Side-chain changes in a minibinder designed against shikimate kinase

The target was shikimate kinase from Desulfovibrionaceae, with the sequence: MELHMNIFLIGPRACGKTRIGRLLANSLGAEFVDTDHFFVDMVGMEIAPYVERYGWEGFREMETEALASVSTGGRRVIGCGGGIVLRESNRAILASGVAVYLKTAPEVLVHRLQRDPHEAQRPSLTGHSVVDEVASVLSERAALYEGCADIIAPEGEPDDIVKFIKREILLLS

The starting binder had the sequence: SREAEGRASFAAILMVLYGGDPNDEEGVDQLARMFDELARENGLPPYEELTDEQFSKSLLDFFAQLL

The two are predicted to dock like this:
């Protein structure tokens, strides 16, 4: 299969975008680019100090510039920052290629939090655990990811996920 | 309340969600400062001064930015 468009991987940070993205890019003979890494190279500073200096809105504006820049570089697999879907202009860029949502069941992410050594010290400031609040955020965010996605990839072994994505891309063509 | 179990514990949980090492004290502190900046942009006081309701909303907003 010859890649004619960019492939955008979207989803929450823990969904495996980098690992799946590298495997997919290798399988397609394409370049893999991570928008957060590209952002850091483009502006010459890490994301946290950038947010401290320019605010979250400044970060989101420059994140759009980073996404636009990597999108003009040819036929690539692009791992997108988890918050890319928050801005309409970014969603328009995703629509120019194939958007793939790497769907992670909320239960998997919740389980990872429950096994963290800091669990005994977690705050409970609303009568709800941090775990419940993460699950709520993930549920609300899922609608944005699903609304942007041309392909929704289920959980599975990395090789199976890559095979699924490649099959779905062929079906779109 | 505003005196929550500790900024370090809260920020370490955020680091795990970010996919980083919760024992990375510099990274944990950076995430805590990013949380404070979001609250400030929304016209809210720093972490230590947030009411429980303000904290809950800020936490959801921050997870929405981070995740």
């Amino acid at each position: 299969m010859e890649l004619h468009m960019n492939i955008f991987l979207i989803g929450p940070r823990a969904c495996g975008k980098t690992r799946i993205g590298r495997l997919l890019a290798n399988s397609l003979g394409a370049e893999f680019v991570d928008t957060d890494h590209f952002f850091v190279d483009m502006v010459g500073m890490e994301i946290a100090p950038y947010v401290e200096r320019y605010g979250w809105e400044g970060f989101r504006e420059m994140e759009t510039e980073a996404l636009a820049s990597v999108s003009t570089g040819g036929r690539r697999v692009i791992g997108c920052g988890g918050g890319i879907v928050l801005r309409e202009s970014n969603r328009a860029i995703l629509a120019s290629g194939v958007a793939v949502y790497l769907k992670t069941a909320p239960e998997v992410l919740v389980h990872r939090l429950q096994r963290d050594p800091h669990e005994a010290q977690r705050p409970s400031l609303t009568g709800h655990s941090v775990v419940d609040e993460v699950a709520s955020v993930l549920s609300e965010r899922a609608a944005l990811y699903e609304g942007c996605a041309d392909i929704i990839a289920p959980e599975g072994e990395p090789d199976d996920i890559v095979k699924f994505i490649k099959r779905e891309i062929l079906l779109l063509s | 309340s505003r005196e929550a179990e500790g900024r370090a514990s809260f920020a370490a949980i955020l680091m795990v969600l970010y996919g980083g090492d919760p024992n990375d004290e510099e990274g944990v502190d950076q995430l805590a400062r990013m949380f404070d900046e979001l609250a400030r942009e929304n016209g809210l006081p720093p972490y230590e001064e947030l009411t429980d309701e303000q904290f809950s909303k800020s936490l959801l907003d921050f997870f929405a930015q981070l995740l």

All structures were computed rather than measured, and each effect on binding was estimated from the modelled interface.

(1) The first mutant combined I13→L + S56→P + L59→F, in helices 1 and 3 of the binder, and predicted affinity decreased. Neither it nor its parent, the starting design, could be placed reliably on the target, so contacts offered no explanation. Proline may have disturbed helix 3, but its effect was not isolated.

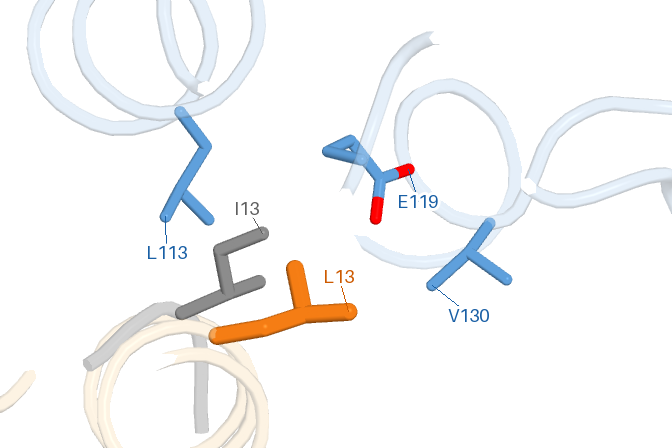
Binder change I13→L near target L113, E119 and V130, with the parent overlaid on the mutant (old side chain gray, new orange, target residues blue). The close-ups each come from a single predicted structure, whose polar contacts are dashed; the description keeps to bonds found in a majority of the models.

(2) With L17→I + E37→K + F63→I, one change in each helix, the modelled interaction became far stronger. The binder now took a defined position: I17 lay against target V134, and I63 against target E133, V134 and V137. Binder K37 hydrogen-bonded to the backbone of target E52 and rested on G55 and W56. Isoleucine plausibly suited the valine-rich surface, and lysine could donate a hydrogen bond where glutamate could not, but the gain belonged to the set. This mutant became the parent.

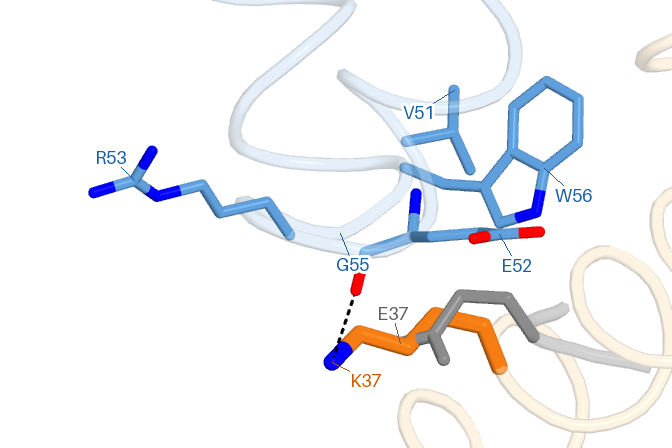
Binder change E37→K beside target E52, G55 and W56.

(3) Predicted affinity decreased with I17→T + L38→H + L67→V, in helix 1, helix 2 and the C-terminal tail. Binder T17 exchanged packing against target V134 for a backbone hydrogen bond to R13, H38 stayed on target W56, and V67 no longer reached target V137. The binder shifted, picking up contacts with target V130 and L113, which apparently did not repay the loss of nonpolar surface. The parent was kept.

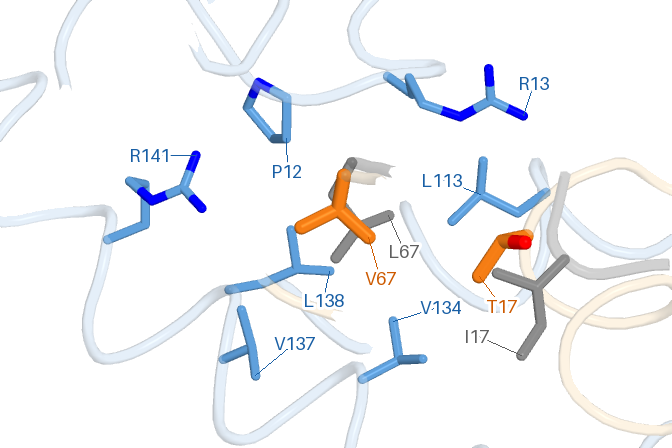
Binder changes L67→V + I17→T with target R13, V134, V137 and L138.

(4) I13→H + P22→V + L66→V, in helix 1, the following loop and helix 3, left predicted affinity essentially unchanged. Binder position 13 traded nonpolar contact with target L125 and V130 for a hydrogen bond to E133, while position 22 still only grazed target R122. V66 met target W56 but lacked the parent's backbone hydrogen bond to R13. Gains and losses may have cancelled, and the changes were not retained.

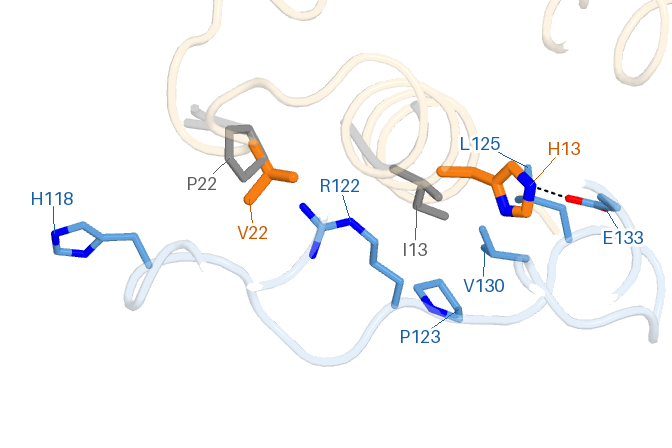
Binder changes I13→H + P22→V with target R122, L125, V130 and E133.

(5) On its own, L66→V weakened the modelled interaction. The valine preserved the backbone hydrogen bond to target R13 and added contact with W56, so the contacts did not account for the decline. Valine's lower preference for helices was one possible cause, which the accompanying changes in mutant 4 may have offset.

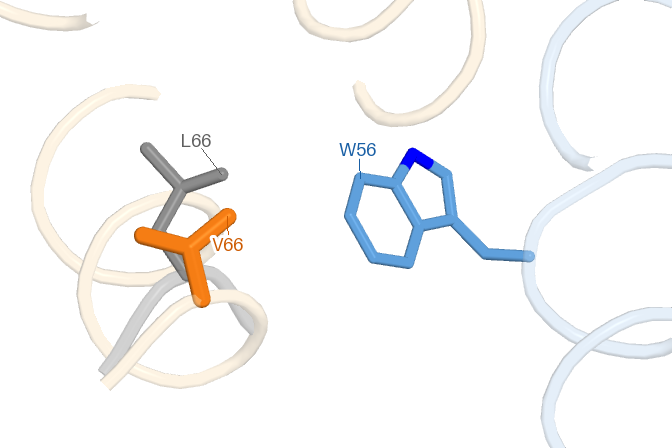
Binder change L66→V next to target W56.

(6) Q30→Y + L60→K + L66→D, in helices 2 and 3, caused a large decrease in predicted affinity. In the parent, Q30 had touched target A48, L60 had touched E133, and the L66 backbone had bonded to R13. The mutant had no dependable binding arrangement, so no single change could be blamed. Any attraction between the new lysine and nearby target glutamates was evidently insufficient.

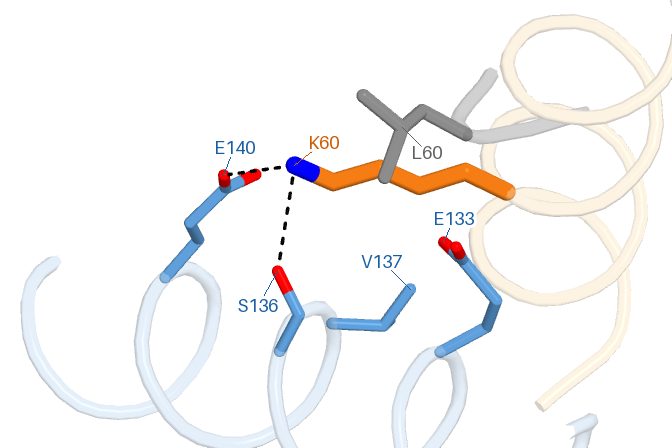
Binder change L60→K with target E133, S136, V137 and E140.

(7) The single change I63→M in helix 3 made the modelled interaction much weaker. Methionine still met target E133 and V134 but lost V137, although binder I17 gained contact with target L113. The compact, branched isoleucine probably fitted this face of the target helix better than a longer, flexible chain of similar hydrophobicity.

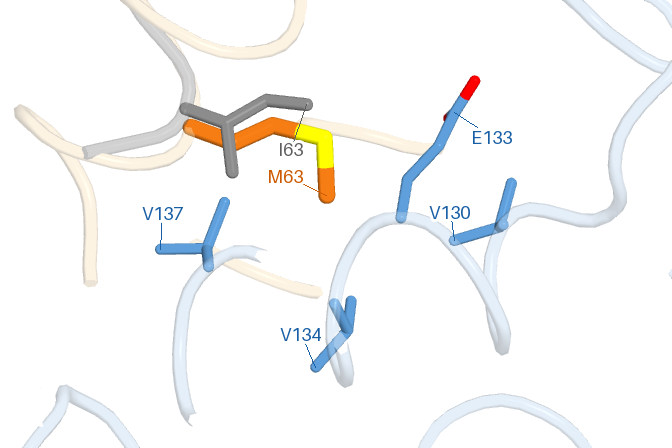
Binder change I63→M against target V130, E133, V134 and V137.

(8) For Y18→N + R33→H + L67→V, in helix 1, helix 2 and the tail, predicted affinity fell sharply. No reliable complex was obtained. The parent had laid Y18 against target R13, paired R33 with target E52 in a salt bridge, and set L67 on target V137 and L138. Each replacement was shorter, and histidine is mostly uncharged, so several interactions may have suffered together.

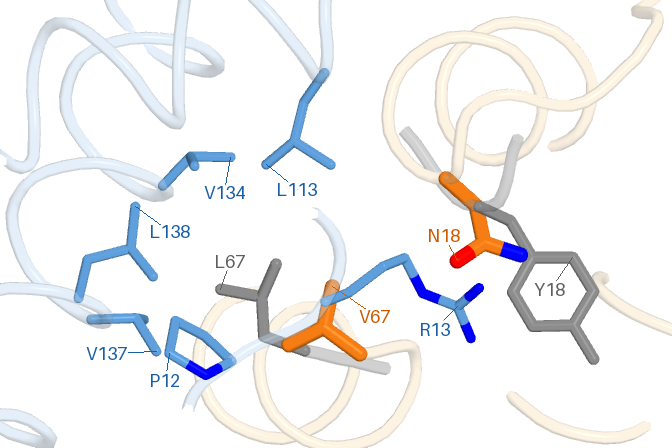
Binder changes L67→V + Y18→N, overlaid on the parent's pose, near target R13, V137 and L138.

(9) A much weaker modelled interaction followed Q30→H + K37→M + L66→Y, in helices 2 and 3. The mutant's position was uncertain, so the parent's contacts at these sites, with target A48, E52, G55, W56 and R13, could not be followed. Methionine cannot supply lysine's hydrogen bond to the target E52 backbone, though the other changes may have mattered as much.

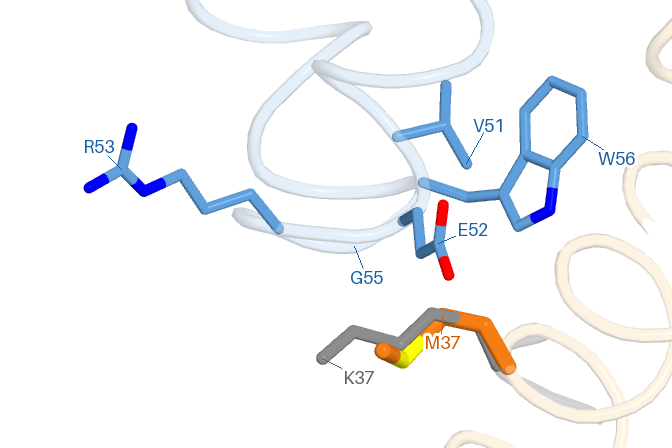
Binder change K37→M beside target E52, G55 and W56.

(10) Made alone, L67→V decreased predicted affinity. The terminal residue kept its main-chain hydrogen bond with target R13 and its contact with L138, but again fell short of V137. New contacts from binder V16 and I17 to target R112 and L113 did not compensate, suggesting that leucine's reach was useful.

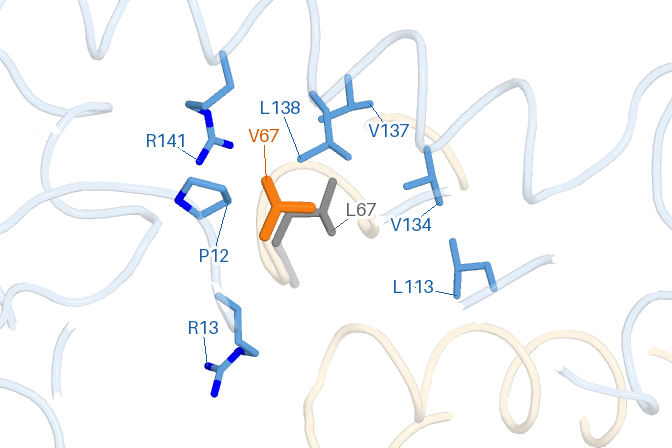
Binder change L67→V with target R13, V137 and L138.

(11) The modelled interaction weakened with L67→M. Like leucine, methionine touched target V137 and L138 and bonded to R13 through the backbone, leaving the difference unexplained by contacts. Reach alone was apparently not enough, and leucine's branched shape may also have counted.

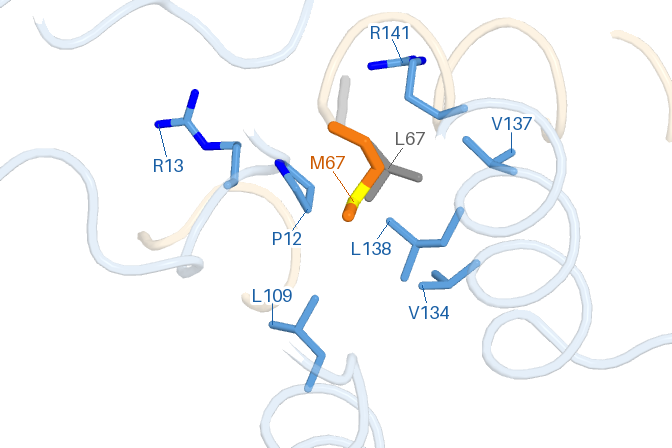
Binder change L67→M with target R13, L109, V137 and L138.

(12) M34→G + F62→M + L66→V, in helices 2 and 3, greatly decreased predicted affinity. Glycine kept the backbone hydrogen bond to target W56 but gave up methionine's packing against A48 and W56. Binder M62 and V66 both touched that tryptophan, yet the binder moved and its Y18 lost a backbone hydrogen bond to target R13. A gap beside the tryptophan and a looser helix 2 were plausible causes, though L66→V was already unfavorable alone.

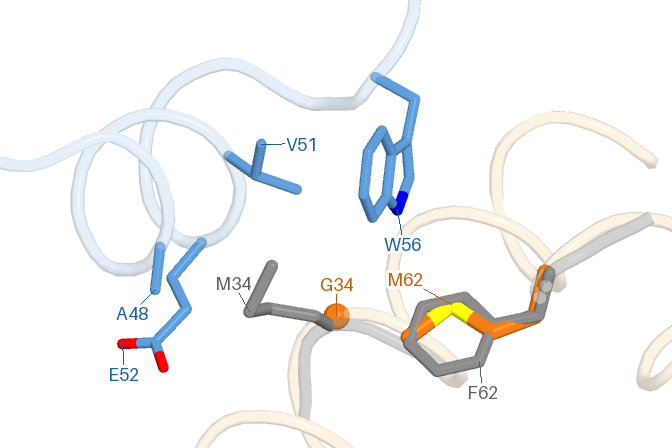
Binder changes M34→G + F62→M around target A48, V51, E52 and W56.

(13) With E41→D in helix 2, the modelled interaction got weaker. Glutamate had rested on target G55 and W56 and hydrogen-bonded to the backbone of W56 and E57, whereas aspartate only skimmed G55 and W56. Binder K37 also lost its hydrogen bond to target E52, although some packing was gained elsewhere. Since charge was conserved, side-chain length seemed to be what mattered.

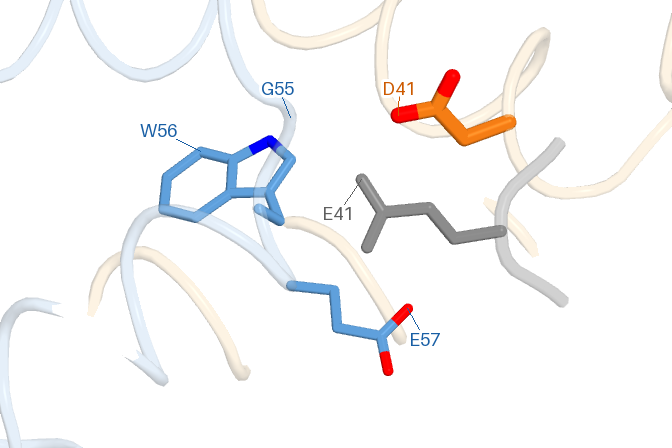
Binder change E41→D facing target G55, W56 and E57.

(14) L60→H in helix 3 increased predicted affinity. Where leucine had simply leaned on target E133, histidine hydrogen-bonded to E133 and E140 and lay against S136 and V137. Binder S56 also bonded to target H128, and I17 reached target L113. A ring able to donate hydrogen bonds probably suited this acidic patch better than a hydrocarbon. The mutant became the new parent.

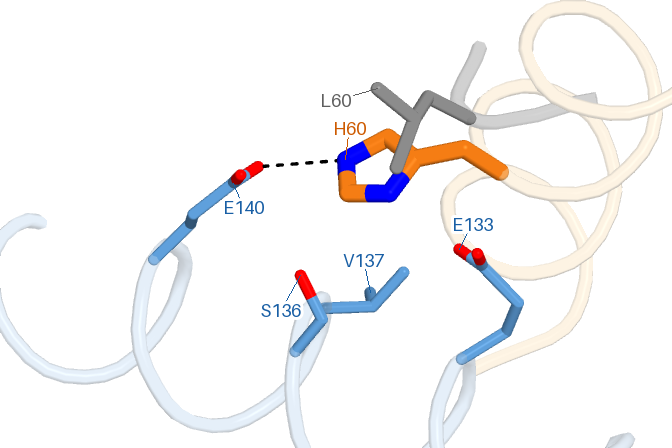
Binder change L60→H with target E133, S136, V137 and E140.

(15) At the C terminus, L67→H left the modelled interaction far weaker. Histidine retained leucine's contacts and added target P12 and R141, but hydrogen bonds from binder Y18, Q30 and E41 to target R13, E52 and E57, respectively, disappeared. Fitting a polar ring against nonpolar residues may have strained the wider interface. Leucine was retained.

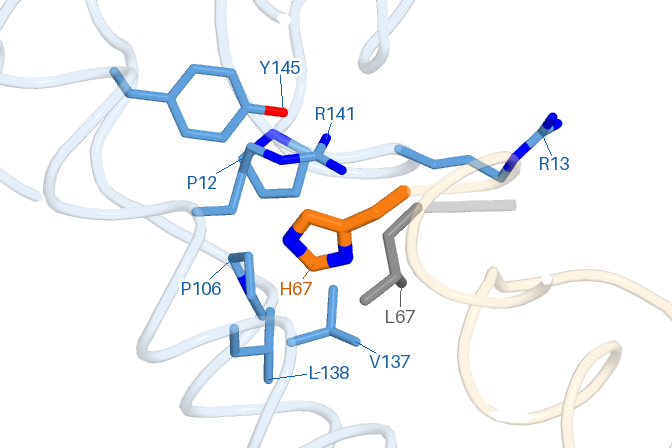
Binder change L67→H among target P12, R13, V137, L138 and R141.

(16) M15→E in helix 1 produced a large increase in predicted affinity. Methionine had made no consistent contact, and glutamate sat near the like-charged target E119, so its own contacts did not explain the gain. Elsewhere, binder A12, I17 and A64 gained packing against target V130, R13 and V137, respectively, while I17 left target L113 and binder Y18 and S56 lost their hydrogen bonds to the target. A subtle reseating, or longer-range attraction to target R115, was conceivable. The change was kept.

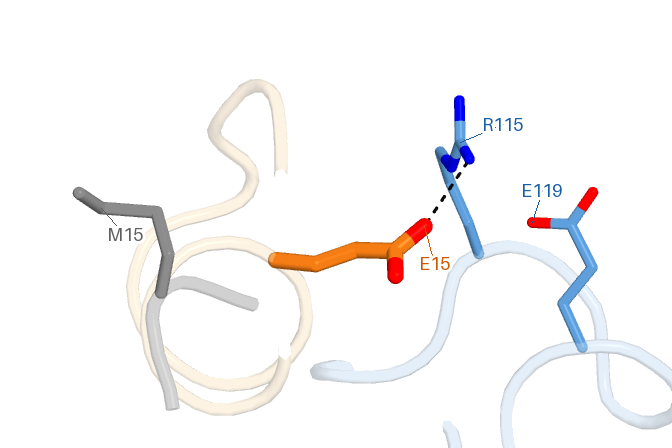
Binder change M15→E, with the parent overlaid on the mutant, near target R115 and E119.

The best design overall was mutant 16, which carried M15→E + L17→I + E37→K + L60→H + F63→I and had far higher predicted affinity than the start. Its sequence was: SREAEGRASFAAILEVIYGGDPNDEEGVDQLARMFDKLARENGLPPYEELTDEQFSKSLHDFIAQLL

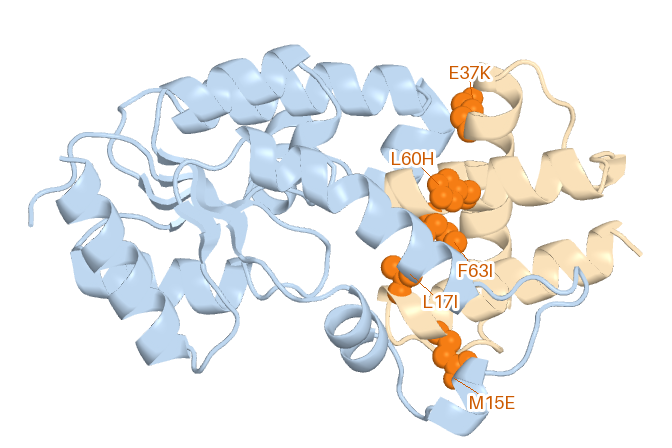
The final complex, with the target pale blue, the binder pale orange and side chains differing from the start as orange spheres.

Taken together, the predictions favored branched aliphatic side chains against the target's V130, V134, V137 and L138 surface. Single changes supported isoleucine at binder position 63 and leucine at 67, whereas I17 was tested only in combinations. At the acidic edge of that surface, target E133 and E140, they favored histidine at binder position 60. They also favored glutamate at 15, for reasons that remained unclear.

Around target W56, the preferred binder offered bulky nonpolar residues (M34, L38, F62 and L66), flanked by long charged ones: R33 for a salt bridge to target E52, and K37 and E41 for hydrogen bonds to the target backbone. The main chain of binder residues 66 and 67 engaged target R13. The models argued against shortening binder E41, L66 or L67, against methionine at 63 or 67, and against histidine at 67, even where the replacement kept or added contacts.